A tryptophan at the end of a helix stands out in this site on the CXXX repeat peptide modification system protein from Clostridium. The site is largely helical, with nonpolar side chains bordered by charged ones and an acidic loop. The binder is a nanobody of 122 residues.

Target sequence: MNGKVVVEIDKKDRDKMSELYQKITSMKSLLGIWHNDDLIEINEKNWFQKRLSKDLKKSDKEYNNLWSYIVSKYNLDKKNIERYYLDFEECMIYLTD

Starting nanobody: QVQLAESGGGLVQAGGSLRLSCAASGRTDSILLMGWFRQAPGKERDFVAGILFAGDIPYYADSVKGRFTITRDNYKNTLYLQMDSLKPEDTAVYYCKGYLDPRLSGGQPYVWGQGTLVTVSS

The two are predicted to dock like this:
């Protein structure tokens, strides 16, 4: 991991970030799999795929809001928001090059 | 690889209940979502219910919402479908399906079970 240690965050905050991150990455992987699924009859009637896309959009918003909250709570530089990396095991935020 | 084994199908009267089980084995850490599909005679295989493993978020087809409940037991790697208020139109072969992260499953994107027959009589 390339980066400078910035701050250690509360385990509670880490847990919320980790839970939402796993949810988002799972939904993104599923949408990719469904696109190539042998269920070729699936079309705009595919309620499940449409519902998953809606939930992903909602979760992306929550994740962005949570990062904004973290930046504010731990007095981080908002200009660097895309360069921050959270190590879930160490509960540490790093600033990447 | 992941393997799925369904059980719990059978004959039941309209208004009755059944519980289906789907046991997962193998690289179960690769499972992103498991769900149930059903196929009535002469029809396409339709989505019934699914559960996203991250967060245990259930999804239901409109035709079964309120009557069917999907759950899972993380410890046993088993998916359950509780089917209540069964109707004759619920008669079908029910298939368990797992959607897998190909990076963890060795490239396998999904897997089907062999199916279990549910017959609902008037």
């Amino acid at each position: 991991m390339n980066g400078k240690v910035v701050v250690e965050i509360d385990k509670k905050d880490r847990d919320k970030m980790s839970e939402l991150y796993q949810k988002i990455t799972s939904m993104k992987s599923l949408l990719g799999i469904w696109h190539n699924d042998d269920l070729i009859e699936i079309n705009e009637k595919n309620w499940f795929q449409k519902r998953l896309s809606k939930d992903l959009k909602k979760s992306d918003k929550e994740y962005n809001n949570l990062w904004s909250y973290i930046v504010s709570k731990y007095n981080l530089d908002k200009k660097n928001i895309e360069r921050y990396y959270l190590d879930f095991e160490e509960c540490m935020i790093y600033l990447t090059d | 690889q992941v393997q799925l084994a369904e059980s719990g199908g059978g004959l039941v009267q309209a208004g009755g209940s059944l519980r289906l089980s789907c046991a997962a084995s193998g690289r179960t850490d690769s499972i992103l979502l498991m769900g149930w599909f059903r196929q009535a005679p002469g029809k396409e295989r339709d989505f019934v219910a699914g559960i996203l493993f991250a967060g245990d978020i259930p999804y239901y087809a409109d035709s079964v919402k309120g009557r069917f409940t999907i759950t899972r037991d993380n410890y046993k790697n088993t998916l359950y479908l509780q089917m209540d208020s069964l109707k004759p139109e619920d008669t079908a072969v029910y298939y368990c399906k797992g959607y897998l992260d190909p990076r963890l499953s060795g490239g396998q994107p999904y897997v089907w079970g062999q199916g279990t027959l549910v017959t609902v009589s008037s």

Numbering runs sequentially along each chain and follows no antibody scheme. Every structure here, and every effect on binding, comes from computation and not from experiment.

At the start, the binder's L33 in CDR1 and Y99 in CDR3 meet the target's L30, and Y99 also reaches that tryptophan, W34. In CDR2, the binder's L52 lies against the target's M27, and Y59 against the target's F48, R51 and D55. Each design makes a substitution in the baseline, the best binder so far, which is initially the starting nanobody.

The thing to know about L33F is that it is predicted to strengthen the interaction with the target. The CDR1 leucine touches only the target's L30, while phenylalanine keeps that contact and extends to W34 and F48. The larger ring probably fills more of this hydrophobic patch. L33F joins the baseline.

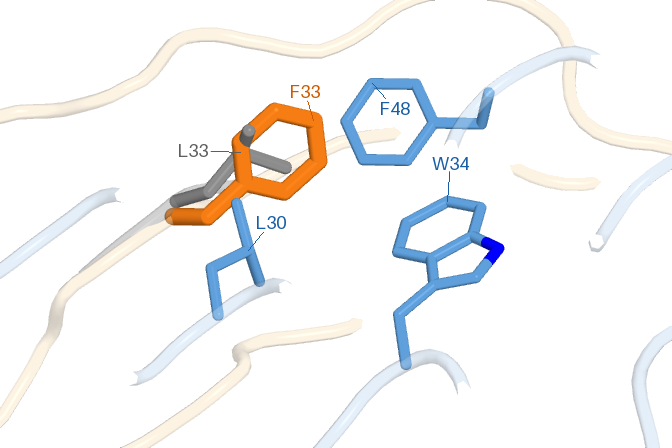
L33F beside the target's L30, W34 and F48, with the old side chain gray, the new one orange and target residues blue. Only one of the repeated predictions is pictured each time, with dashes for its possible hydrogen bonds; a bond that most other predictions lack is treated as absent in the text.

Where A54W is made, predicted affinity slips. This CDR2 alanine touches the target's K23, and tryptophan adds Q22 and S26, while the binder's framework E44 loses contact with the target's E41. The added contacts bring no benefit, perhaps because a bulky ring fits poorly against this polar stretch. A54 stays.

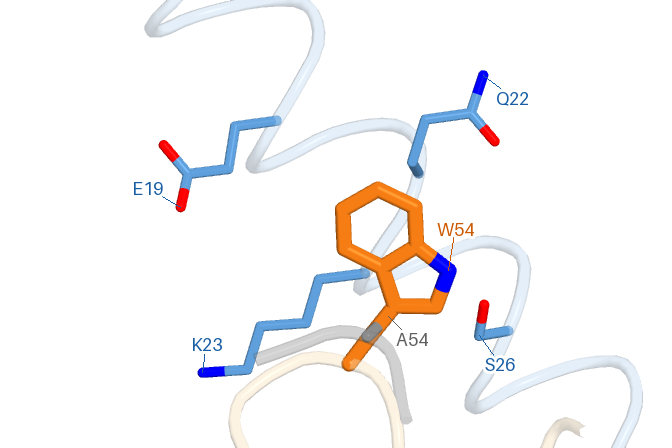
A54W with the target's E19, Q22, K23 and S26.

Against the baseline, L52N likely loses on binding by a wide margin. The binder's leucine rests on the target's M27, and with asparagine the complex cannot be modelled reliably. A polar amide is presumably a poor partner for methionine's greasy side chain, and leucine is kept.

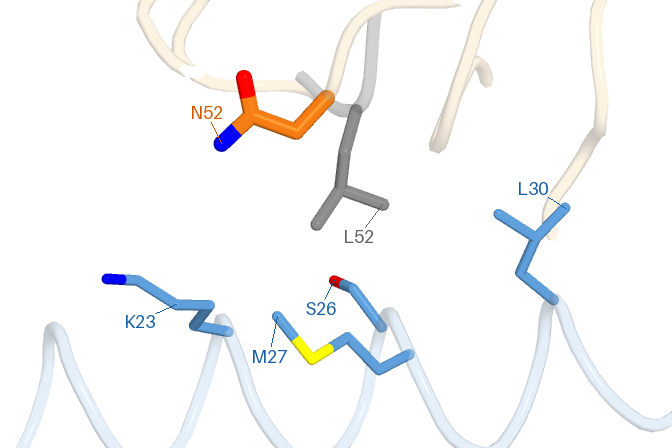
L52N, laid onto the earlier design's pose, with the target's K23, S26, M27 and L30.

The thing to know about Y59S is that it greatly weakens the predicted interaction. In the baseline, this CDR2 tyrosine lies against the target's F48 and D55 and hydrogen bonds to D55. Serine yields no dependable binding arrangement. It has a hydroxyl too, but is probably far too small to cover the same surface. Tyrosine remains.

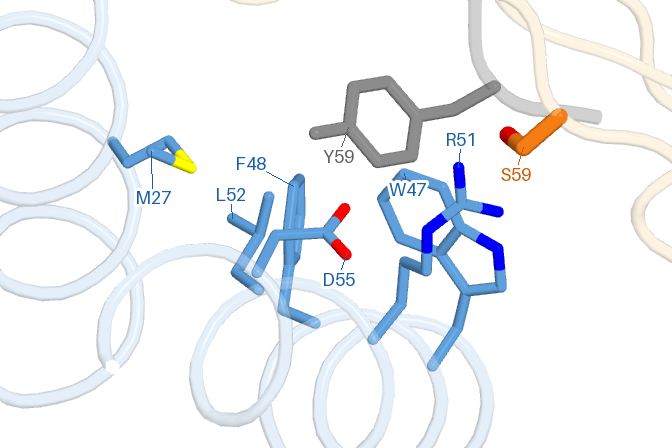
Y59S with the target's M27, W47, F48, R51, L52 and D55.

Where I57L is made, computed affinity is about preserved. Either side chain at this CDR2 position touches the target's K23, so the placement of the branch seems to matter little. The binder's E44 no longer sits close to the like-charged E41 of the target, with no evident benefit. The baseline keeps I57.

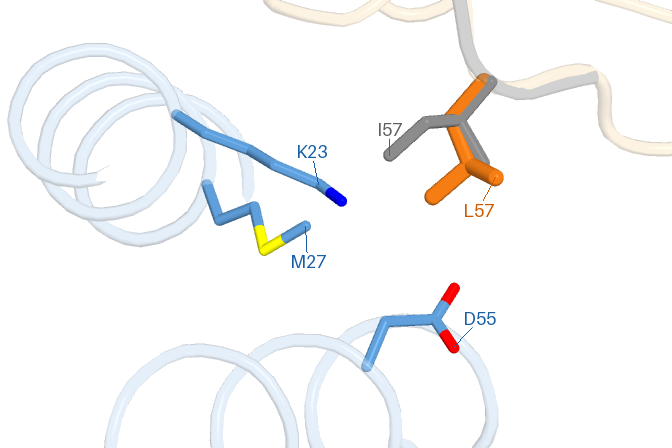
I57L with the target's K23, M27 and D55.

Against the baseline, L104R likely ties on binding. Neither leucine nor arginine at this CDR3 position makes a lasting contact with the target, which may be why such a different side chain has so little effect. It is not carried forward.

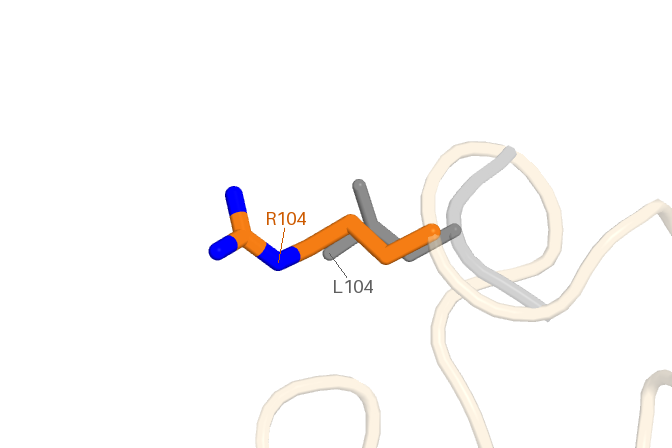
L104R, with no target residue near enough to be drawn.

The thing to know about Y59T is that it is expected to weaken the interaction severely. Where tyrosine reaches the target's F48 and D55, threonine leaves the binder's placement uncertain. Its extra methyl group over serine appears to be no replacement for a ring, and Y59 stays.

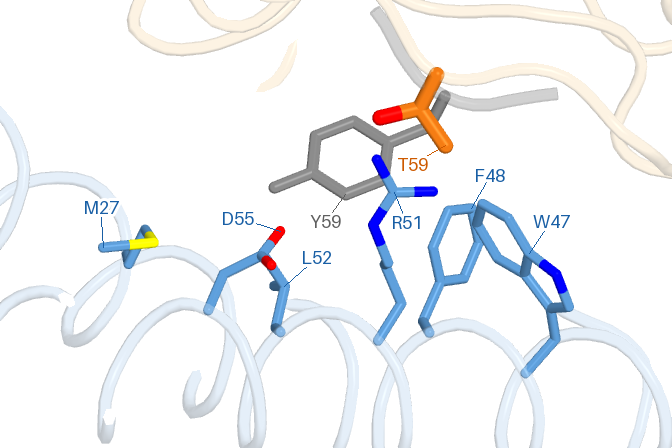
Y59T with the target's M27, W47, F48, R51, L52 and D55.

Where Y99R is made, modelled affinity falls steeply. The CDR3 tyrosine contacts the target's L30, I33 and W34 and hydrogen bonds to D37. Arginine could in principle pair with D37, but no credible complex emerges. A long, positive side chain may be hard to accommodate here, close to the binder's own K97, which already forms a salt bridge with D37. The substitution is dropped.

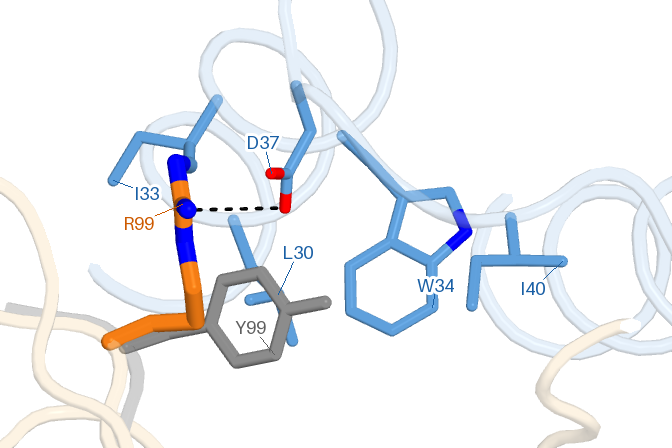
Y99R with the target's L30, I33, W34, D37 and I40.

Against the baseline, L32I likely comes out even on binding. The CDR1 leucine touches the target's S26 and S29, whereas isoleucine touches S29 and L30, and the binder's P109 comes into contact with the target's I33. A nonpolar side chain of the same size seems to serve equally well. L32 is retained.

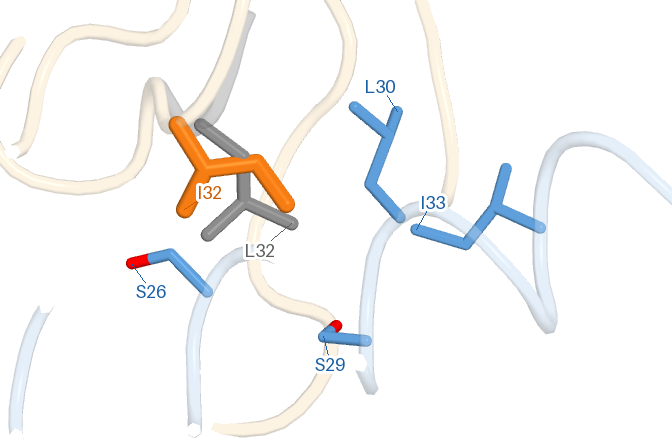
L32I with the target's S26, S29, L30 and I33.

The thing to know about L52R is that it sharply weakens the interaction in the prediction. The binder's leucine sits against the target's M27, and the arginine version finds no convincing way to dock. Together with the asparagine result, this suggests that the position needs a nonpolar side chain. The baseline is unchanged.

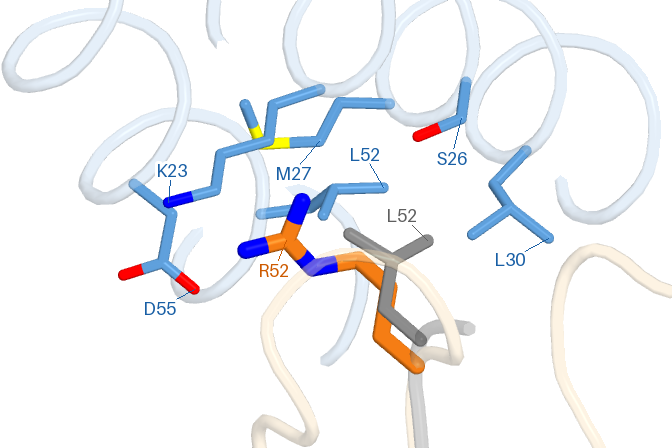
The binder's L52R with the target's K23, S26, M27, L30, L52 and D55.

Where Y99D is made, predicted affinity climbs a long way. Aspartate keeps tyrosine's contacts with the target's L30 and I33, gives up the hydrogen bond to D37, and forms one with W34, whose ring NH is a natural donor for a carboxylate. Nearby, the binder's W112 now hydrogen bonds to D37, and its Y110 reaches the target's I33. Farther off, the binder's Y59 trades the target's F48 for the target's L52, and the binder's L32 loses contact with S26.

The short acceptor may both suit W34 and let neighboring residues settle closer, though these effects cannot be separated. Arginine offers neither small size nor an acceptor. The baseline becomes L33F+Y99D.

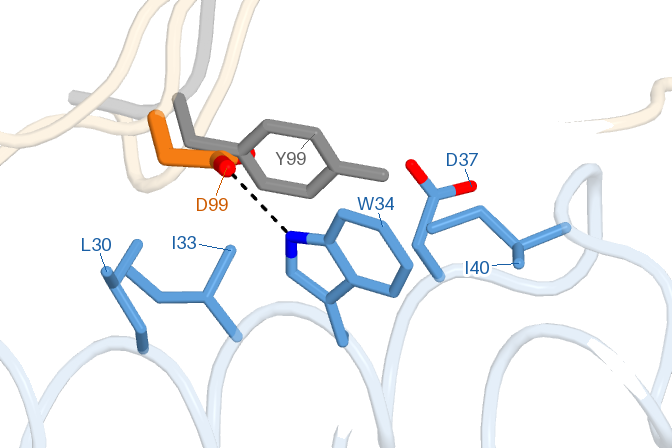
Y99D with the target's L30, I33, W34, D37 and I40.

Against this baseline, Y59F likely ties on binding. Tyrosine now touches the target's R51 and L52 and hydrogen bonds to D55. Phenylalanine gives up that bond, keeps R51 and L52, and adds the target's W47 and F48. The ring therefore seems to be the essential part, with extra nonpolar contact perhaps offsetting the lost hydroxyl. The baseline stays with tyrosine.

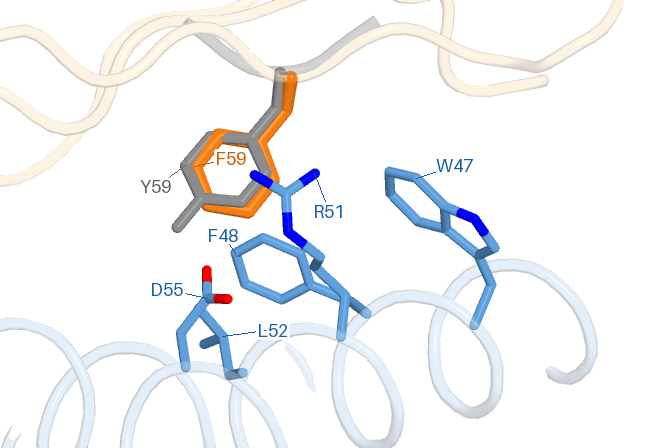
Y59F with the target's W47, F48, R51, L52 and D55.

The thing to know about F33Q is that it is computed to weaken the interaction greatly. Phenylalanine nestles against the target's L30 and F48, while glutamine gives no trustworthy model of the complex. The order of phenylalanine, then leucine, then glutamine fits a patch that rewards hydrophobic bulk. F33 stays.

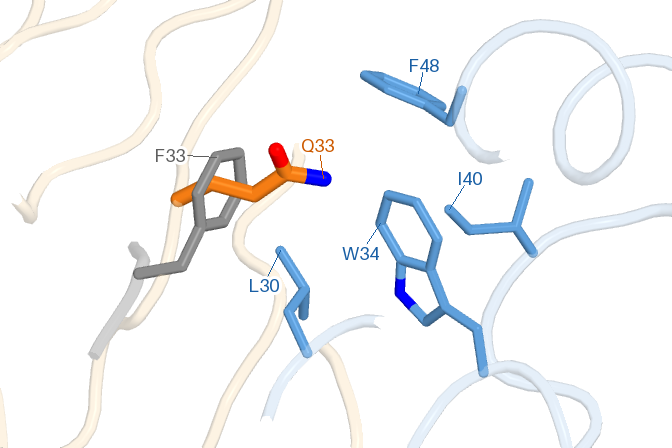
F33Q with the target's L30, W34, I40 and F48.

Where L32T is made, expected affinity drops heavily. Leucine in this baseline only grazes the target's S26, S29, L30 and I33. Threonine brushes S26 and L30, and the binder's F33 gains contact with W34. Such faint contacts do not explain so large a loss. Since isoleucine was tolerated, albeit before Y99D, a larger nonpolar side chain may help shape CDR1. Leucine is kept.

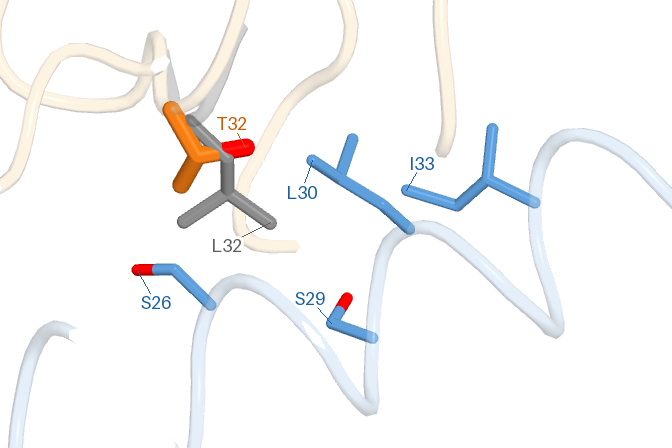
L32T with the target's S26, S29, L30 and I33.

Against the baseline, A54D likely loses badly on binding. Alanine touches the target's Q22 and K23, whereas aspartate touches only Q22 and forms no salt bridge with the lysine. An unpaired charge may be costly here, and with tryptophan also disfavored, the position appears to prefer something small and neutral. A54 remains.

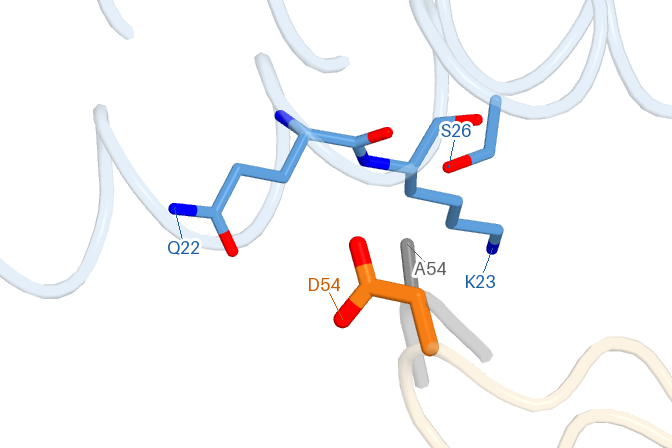
A54D with the target's Q22, K23 and S26.

The thing to know about Y59H is that it leaves the predicted interaction much weaker. Tyrosine lies along the target's R51 and L52 and bonds to D55, but with histidine the binding mode is unresolved. Aromaticity alone seems insufficient, as histidine's ring is smaller and more polar than that of tyrosine or phenylalanine. The substitution is not adopted.

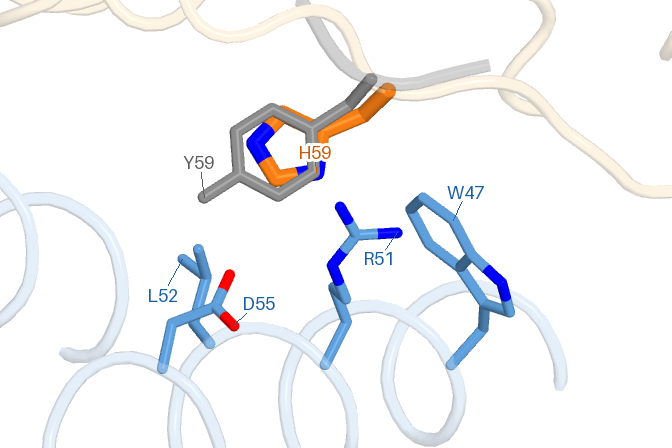
Y59H with the target's W47, R51, L52 and D55.

The best design overall is L33F+Y99D. It is predicted to bind far better than the starting nanobody, although its modelled interface carries only moderate confidence.

Final nanobody: QVQLAESGGGLVQAGGSLRLSCAASGRTDSILFMGWFRQAPGKERDFVAGILFAGDIPYYADSVKGRFTITRDNYKNTLYLQMDSLKPEDTAVYYCKGDLDPRLSGGQPYVWGQGTLVTVSS

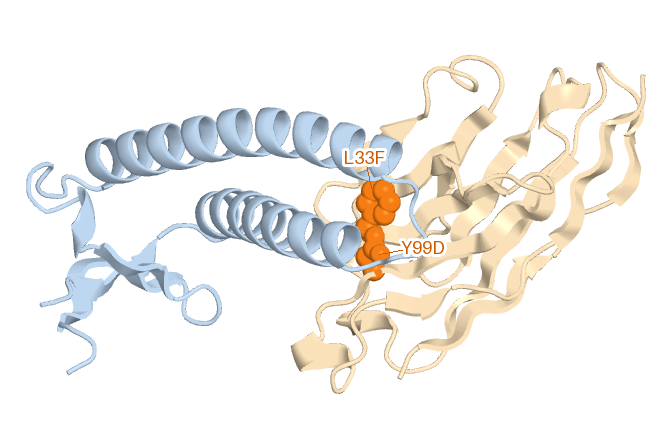
The final complex, with the target pale blue, the binder pale orange and the substituted side chains F33 and D99 as orange spheres.

For this target, the predictions favor an interface carried by binder positions 33, 52, 59 and 99. Position 33 does best with phenylalanine against the target's L30 and F48, and position 52 with leucine against M27. Position 59 needs a six-membered aromatic ring, tyrosine or phenylalanine, beside the target's R51 and L52. Position 99 does best with aspartate, a short hydrogen bond acceptor for the target's W34. Around these, the binder's F37 and F47 meet W34, and its K97 and W112 engage the target's D37, though none of the four was varied.

At the margins, the predictions favor leucine or isoleucine at binder positions 32 and 57 and a small, neutral residue at 54, while 104 tolerates arginine. They argue against polar or charged replacements at 33 and 52, small or more polar ones at 59, arginine at 99, threonine at 32, and bulk or negative charge at 54.